# Substitutions in a minibinder against a Deinococcus NIPSNAP family protein

The target is a NIPSNAP family protein from Deinococcus.

Target sequence: MFYEFRRYTTRPGQRDAWVQVMQGEILPYQTAQGMTYVASFTDDTDPDTYYWIRRFDSEAQRQELYAAVYDTDTWHALLARHGHLLAAEPHVTRLVPTAHSPLL

Starting binder sequence: DLAYLYLRLSREAARAGDPDELLYYMRQFLYGLRNDPDFRRFVLENIDDLLAYLDDFTYFIFRWYFRRIIKKVRREGEGGEYDYDDDYL

Predicted complex (target, then binder):
Amino acid sequence: MFYEFRRYTTRPGQRDAWVQVMQGEILPYQTAQGMTYVASFTDDTDPDTYYWIRRFDSEAQRQELYAAVYDTDTWHALLARHGHLLAAEPHVTRLVPTAHSPLL
Amino acid sequence: DLAYLYLRLSREAARAGDPDELLYYMRQFLYGLRNDPDFRRFVLENIDDLLAYLDDFTYFIFRWYFRRIIKKVRREGEGGEYDYDDDYL
Repeated sequence: MFYEFRRYTTRPGQRDAWVQVMQGEILPYQTAQGMTYVASFTDDTDPDTYYWIRRFDSEAQRQELYAAVYDTDTWHALLARHGHLLAAEPHVTRLVPTAHSPLL
Repeated sequence: DLAYLYLRLSREAARAGDPDELLYYMRQFLYGLRNDPDFRRFVLENIDDLLAYLDDFTYFIFRWYFRRIIKKVRREGEGGEYDYDDDYL
């Protein structure tokens, strides 16, 4: 079991639009395919930075869910429609909880 | 060649803010890679040139998307298994 902590940089002025796309389209789509959404955040001081976290039970599950989500016409349509909001590659960090971490 | 044509038309659709046209050429490129042996062979034989062609793209997301697909073809052509990496959206 591990988390993916993801950091996205939007174009100037586009973070609120990206939040709406994540909340209204991308997260519902990924969750419907079986991905586990944990939380999302905006950066308190950098107006162009968005963070979010999802959880996987194993690397094998991640590969299966990645195929189900990303190898689809639905995903390619989302990317074509909304990809212009982003300014840089996502940064991804895999995290394993410490003992007694309250996050499950 | 058809690979360069689809990349150019994708870039033009992105510049025009036309997501339906962009999606069409993204799909044609992917369809060619999966289903057209001559198209796939051309991409394999011209990987470095195609990657260099993409470096001029103003919109990083399309450079990033096409670079990922082309590099995946290289791994598969070299006998590697398909594998999704951590930097998908």

All structures and binding effects here are computed predictions, not measurements.

## Round 1: Y65H and D86T

The Y65H/D86T form is predicted to grip the target more tightly than the starting design and becomes the incumbent. In binder helix 4, Tyr65 lies against target His76 and Leu79, whereas His65 contacts Asp71 and hydrogen-bonds to His76. In the binder's C-terminal tail, Thr86 keeps the contact with target Val92 but removes a negative charge near target Glu4. Both the new bond and reduced repulsion may help, although the pose also shifts and neither substitution is tested alone.

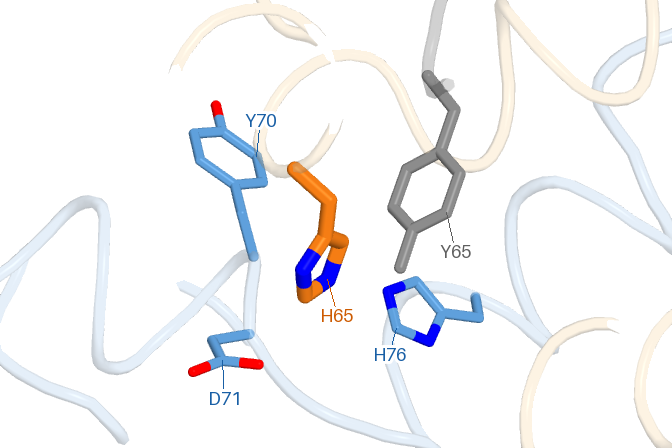
Y65H near target Tyr70, Asp71 and His76, with the old binder laid onto the new pose (old side chain gray, new orange, target residues blue). Each close-up shows one of several predicted models, with close polar atoms joined by dashes; the text counts only contacts that most of the models share.

## Round 2: Y84D and T86W

The Y84D/T86W variant is expected to lose much of the incumbent's affinity and is dropped. Binder Tyr84 rests against target Glu59, and binder Thr86 against target Val92, but the variant cannot be placed reliably. Aspartate might repel Glu59, and tryptophan might be too bulky beside Val92.

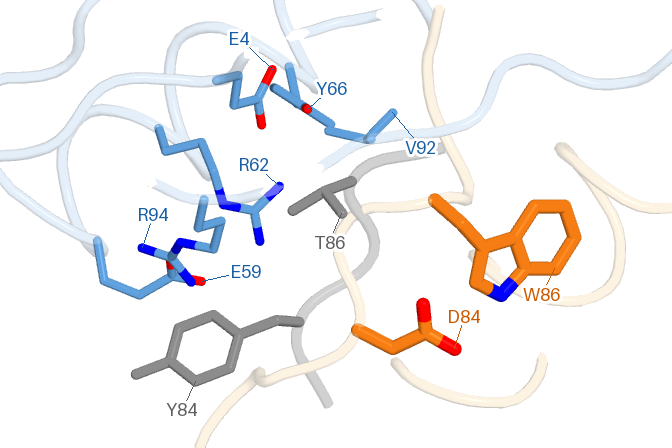
Y84D and T86W laid onto the earlier pose, near target Glu4, Glu59, Arg62 and Val92.

## Round 3: F60M and I61F

As a result of F60M and I61F, predicted affinity falls sharply, and the incumbent stays. In binder helix 4, Phe60 covers target Leu79, Gly83 and Leu86, while Ile61 meets target His76, Leu79 and Ala80. No dependable pose emerges for the variant. Both replacements are hydrophobic, which suggests that this largely nonpolar patch also selects for shape.

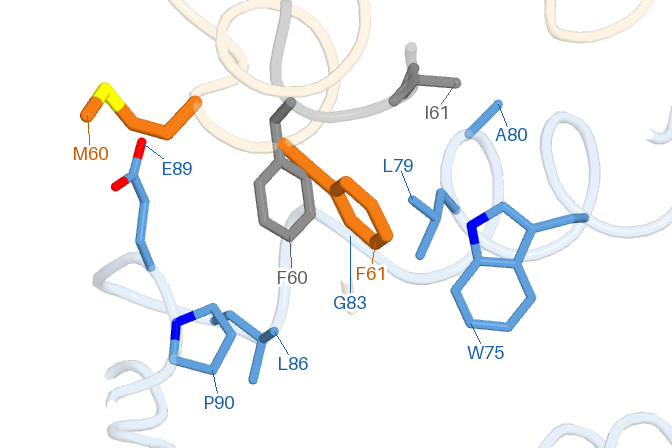
F60M and I61F laid onto the earlier pose, near target Leu79, Ala80, Gly83 and Leu86.

## Round 4: F57H and L89F

Modelled binding after F57H and L89F is about unchanged, so neither is retained. Binder loop residue Phe57 touches target Ala80 and Gly83, while His57 finds no lasting partner. At the binder's C terminus, Phe89 occupies the same hydrophobic pocket as Leu89, against target Tyr8, Trp18, Trp75, Leu79 and Leu86, but loses Pro90. The pocket appears to tolerate a ring, although the pose shifts and opposing effects could cancel.

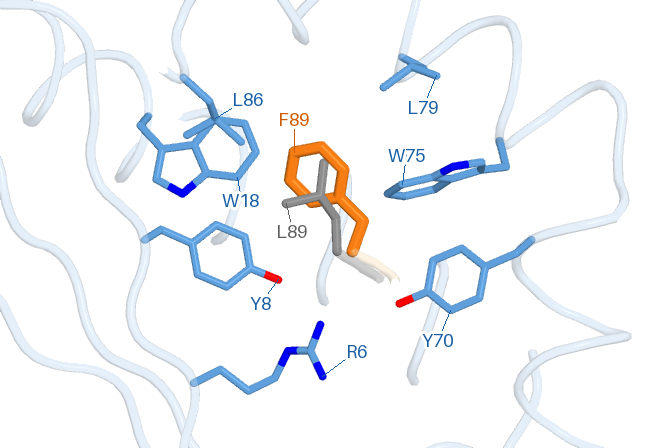
L89F among target Tyr8, Trp18, Tyr70, Trp75, Leu79 and Leu86.

## Round 5: R27F and F62N

Judged against the incumbent, R27F with F62N confers greatly diminished predicted binding and is discarded. Arg27 in binder helix 2 forms a salt bridge with target Asp73, and Phe62 in helix 4 leans on target His76. The variant's placement is uncertain. Phenylalanine cannot supply the charge and asparagine offers little nonpolar surface, so either change could be responsible.

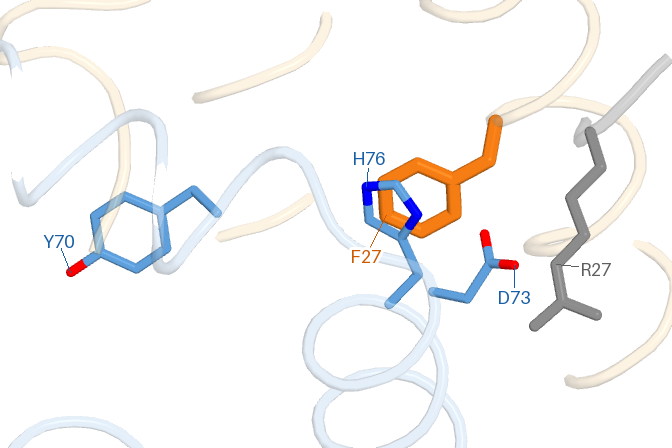
R27F laid onto the earlier pose, near target Tyr70, Asp73 and His76.

## Round 6: R34M and Y84F

The R34M/Y84F form is predicted to grip the target far less tightly, leaving the incumbent in place. Arg34 in binder helix 2 pairs with target Asp71, and binder Tyr84 contacts target Glu59. Methionine cannot form that salt bridge, a plausible cause of the decline. With no reliable structure for the variant, however, the missing tyrosine hydroxyl remains a candidate too.

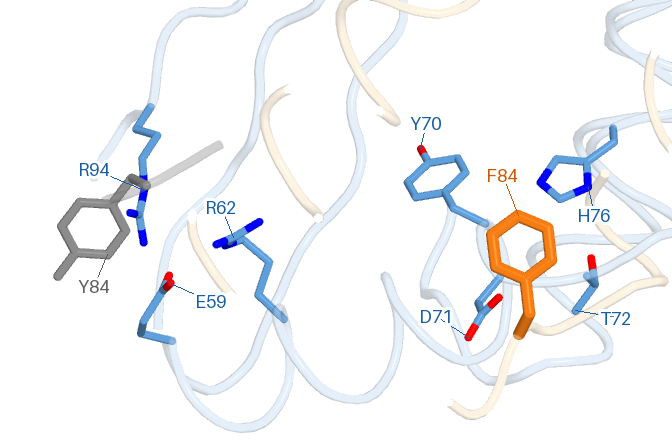
Y84F laid onto the earlier pose, with target Glu59, Arg62 and Asp71.

## Round 7: F57W and D87L

The F57W/D87L variant is expected to lose substantial affinity and is set aside. Binder Phe57 sits on target Ala80 and Gly83, and binder Asp87 lies near the like-charged target Glu89. Leucine would remove that repulsion, yet the variant has no well-defined pose. The larger ring may fit poorly, or a nonpolar side chain may be unsuitable beside the carboxylate.

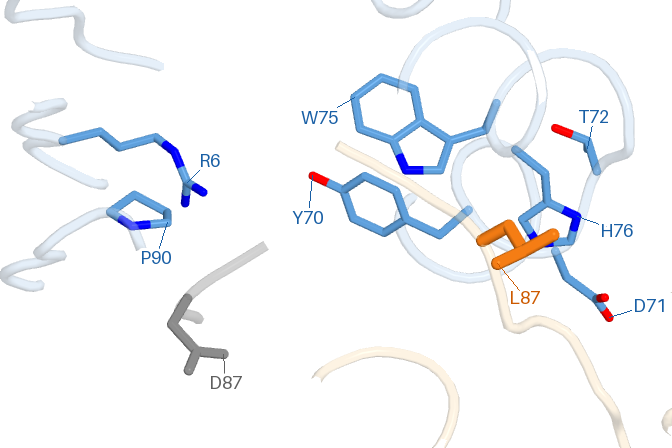
D87L laid onto the earlier pose, with target Arg6, Tyr70, Trp75 and Pro90.

## Round 8: F57Y and Y88F

As a result of F57Y and Y88F, much of the computed affinity is lost, and the incumbent stands. Binder Phe57, which contacts target Ala80 and Gly83, gains a hydroxyl. Binder Tyr88, which lies against target Tyr70 and shares a backbone hydrogen bond with target Arg6, loses one. The variant cannot be positioned with confidence, and the old contacts do not explain so large an effect.

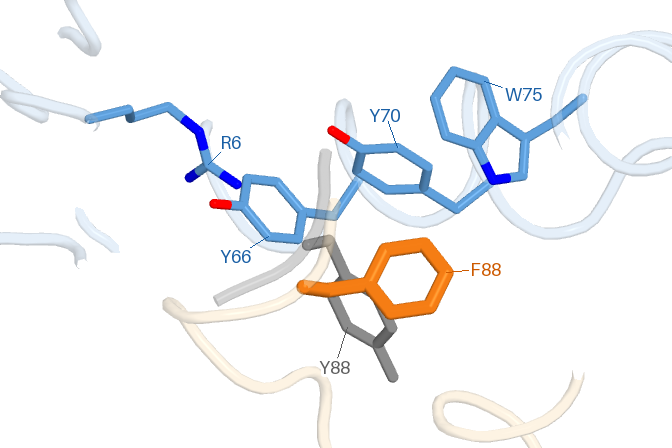
Y88F with target Arg6, Tyr66, Tyr70 and Trp75.

## Round 9: D85P and L89V

Predicted binding after D85P and L89V is improved, and both are carried forward. Binder Asp85 has a backbone hydrogen bond with target Arg62, whereas Pro85 only grazes Arg62 and Tyr66. Binder Val89 loses target Leu79 but keeps the other pocket contacts, adding a backbone hydrogen bond with target Tyr8 to that with Tyr70. The pose shifts, bringing binder Met26 and Leu30 onto target His76. Proline may stiffen the tail and the smaller valine may seat its end better, but their contributions cannot be separated.

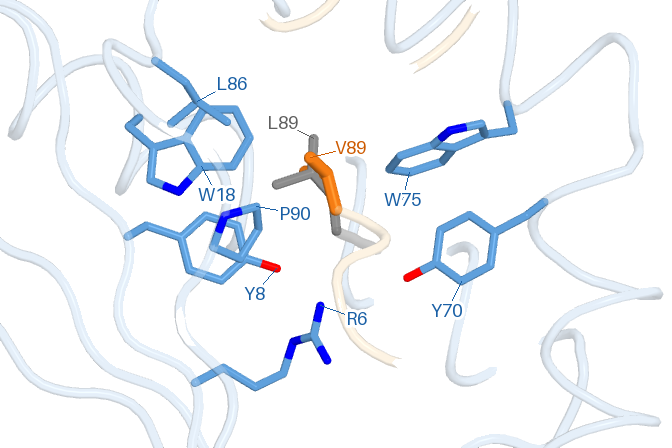
L89V among target Tyr8, Trp18, Tyr70, Trp75, Leu86 and Pro90.

## Round 10: L30T and D87R

Against the incumbent, L30T with D87R confers much weaker modelled binding and is not kept. Binder Arg87 replaces the like-charge pairing at target Glu89 with a salt bridge. In binder helix 2, however, Thr30 scarcely reaches target His76, which Leu30 packs against. Binder Arg27 also loses its bridge to target Asp73, and binder Val89 its hydrogen bond with target Tyr8. These losses may outweigh the new charge pair.

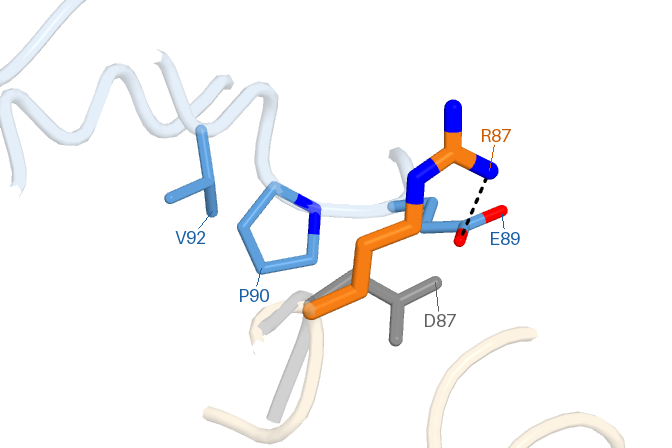
D87R beside target Glu89, Pro90 and Val92.

## Round 11: F60V and Y82P

The F60V/Y82P form is predicted to grip the target about as tightly as the incumbent, which stays. Binder Phe60 spans the target loop from Leu86 to Glu89, while the shorter Val60 meets only Ala88. Binder position 82 skims target Gln63 as either residue. Binder Ile61 gains contact with target Leu86, perhaps offsetting the missing ring.

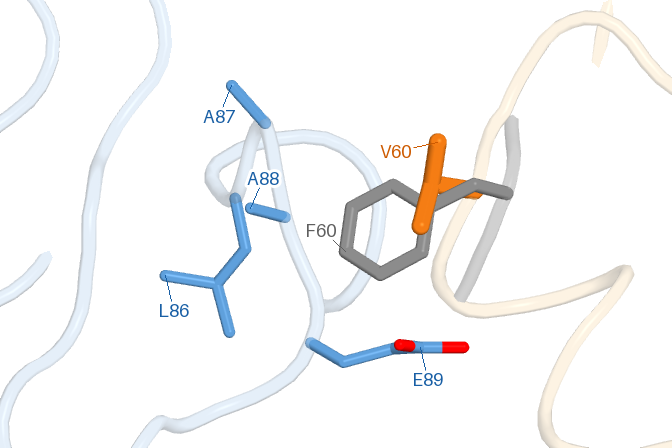
F60V beside target Leu86, Ala87, Ala88 and Glu89.

## Round 12: Y84E and T86Q

The Y84E/T86Q variant is expected to lose a great deal of affinity and is dropped. Binder Tyr84 now lies against target Gln63, Tyr66 and Ala67, with backbone hydrogen bonds to Arg62 and Gln63. Binder Thr86 touches target Val92 and has backbone hydrogen bonds with Arg6 and Tyr66. The variant yields no trustworthy pose, possibly because flexible polar side chains cannot reproduce the packing that positions the tail.

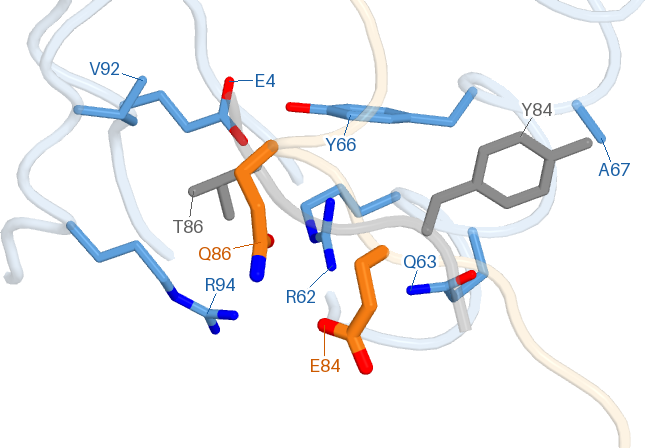
Y84E and T86Q laid onto the earlier pose, near target Arg62, Gln63, Tyr66, Ala67 and Val92.

## Round 13: M26E and D87Y

As a result of M26E and D87Y, predicted affinity drops steeply, and neither is kept. Met26 in binder helix 2 covers target His76 and Ala80, while binder Asp87 remains near target Glu89. The variant's contacts cannot be assigned reliably. Burying a glutamate in place of methionine could be costly, as could a bulky ring at position 87.

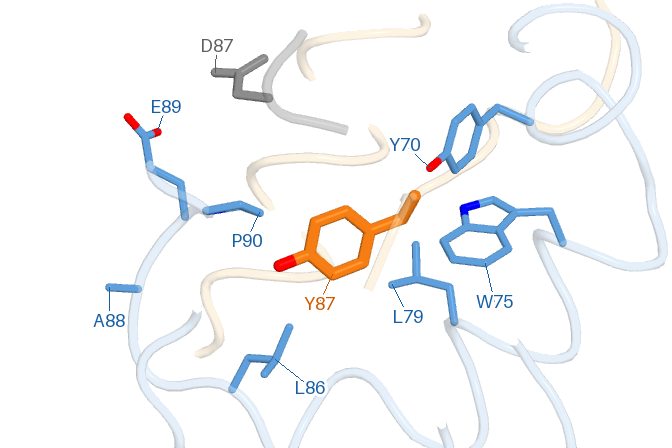
D87Y laid onto the earlier pose, with target Ala88, Glu89 and Pro90.

## Round 14: E81K and D87N

Computed binding after E81K and D87N is greatly improved, making this variant the incumbent. Binder Asn87 is close to aspartate in size but neutral, and it hydrogen-bonds to target Glu89 instead of presenting a like charge. This is the most evident explanation, and the gain comes despite binder Leu30 leaving target His76. Binder position 81 has no persistent target contact before or after, although its charge reversal could contribute indirectly.

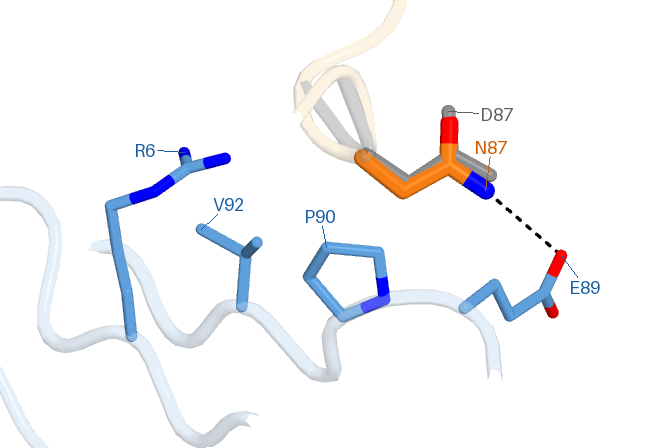
D87N with target Arg6, Glu89, Pro90 and Val92.

## Round 15: F60V and D83I

Judged against the incumbent, F60V with D83I confers diminished predicted binding and is discarded. Binder Val60 only brushes the target loop that Phe60 covers, and binder position 83 stays marginal to target Gln63. The salt bridge from binder Arg34 to target Asp71 also disappears. Reduced packing may matter, but F60V belongs to a neutral pair in round 11, so D83I or the changed background may be involved.

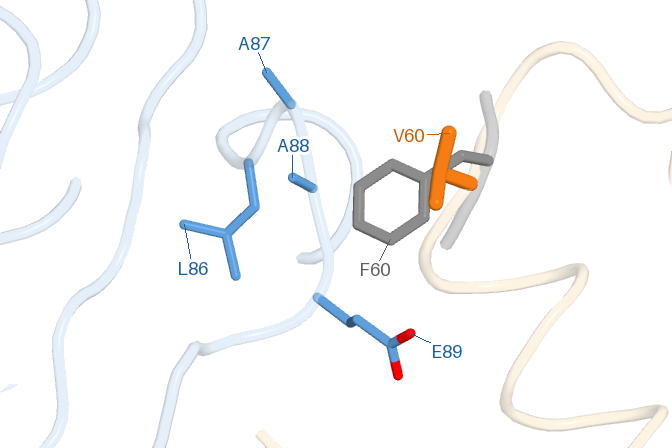
F60V near target Leu86, Ala87, Ala88 and Glu89.

## Round 16: Q28K and I61Q

The Q28K/I61Q form is predicted to grip the target much less tightly and is not retained. Position 28 in binder helix 2 has no stable target partner in either form. Binder Ile61 contacts target Leu79 and Gly83, whereas Gln61 gives up Leu79 and hydrogen-bonds to the backbone of target Gly83 and Leu86. Binder Arg27 also loses its bridge to target Asp73. The new bonds may not repay the lost interactions and the cost of stripping water from an amide.

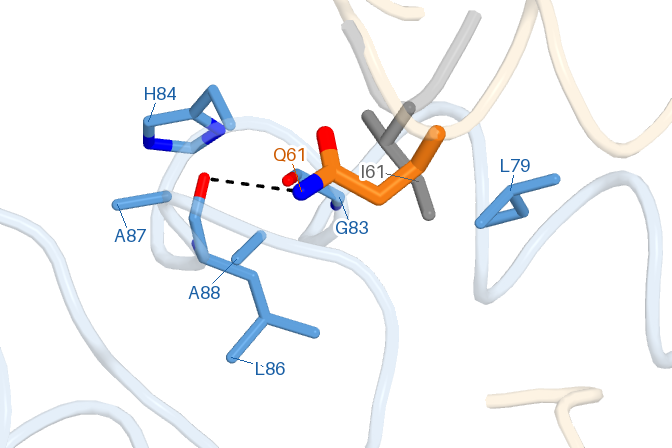
I61Q among target Leu79, Gly83, His84 and Leu86.

## The final design

The best design comes from round 14 and carries Y65H, E81K, D85P, D86T, D87N and L89V. It is predicted to bind far better than the starting design, with a confidently modelled interface.

Final binder sequence: DLAYLYLRLSREAARAGDPDELLYYMRQFLYGLRNDPDFRRFVLENIDDLLAYLDDFTYFIFRWHFRRIIKKVRREGEGGKYDYPTNYV

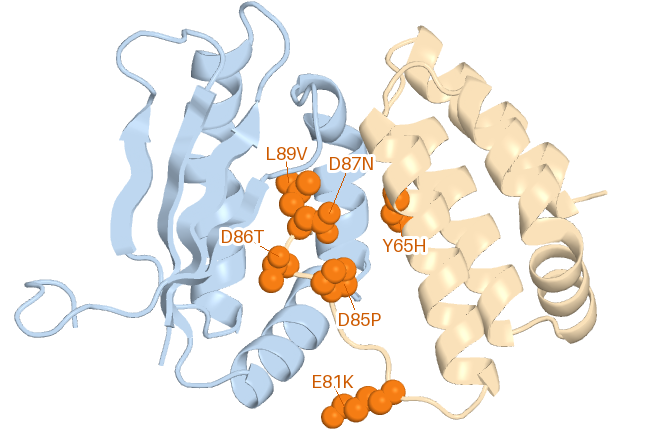
The final complex, with the target pale blue, the binder pale orange and side chains that differ from the start as orange spheres.

## What the predictions favor

Because every round pairs substitutions, preferences at single positions are inferences. The target helix from His76 to Gly83 favors mostly nonpolar partners: binder Leu22, Leu23, Met26, Ile61 and Phe62, with His65 alongside. Binder Phe60 covers the adjoining target loop, although valine is tolerated in one context. Positive side chains suit the nearby acids, with binder Arg27 at target Asp73 and binder Arg34 and Lys72 at target Asp71.

In the binder's tail, the predictions favor tyrosines at 84 and 88, which combine packing with backbone hydrogen bonds, and proline at 85. Small, neutral polar residues suit 86 and 87, near target Glu4 and Glu89. Position 89 calls for a hydrophobic residue, such as valine, in the pocket lined by target Tyr8, Trp18 and Trp75.

The predictions argue against placing acids beside the target's glutamates, putting bulky residues at binder positions 86 and 87, removing the bridging arginines, and trading nonpolar packing at 26, 61 or 62 for polar groups, even where new hydrogen bonds form.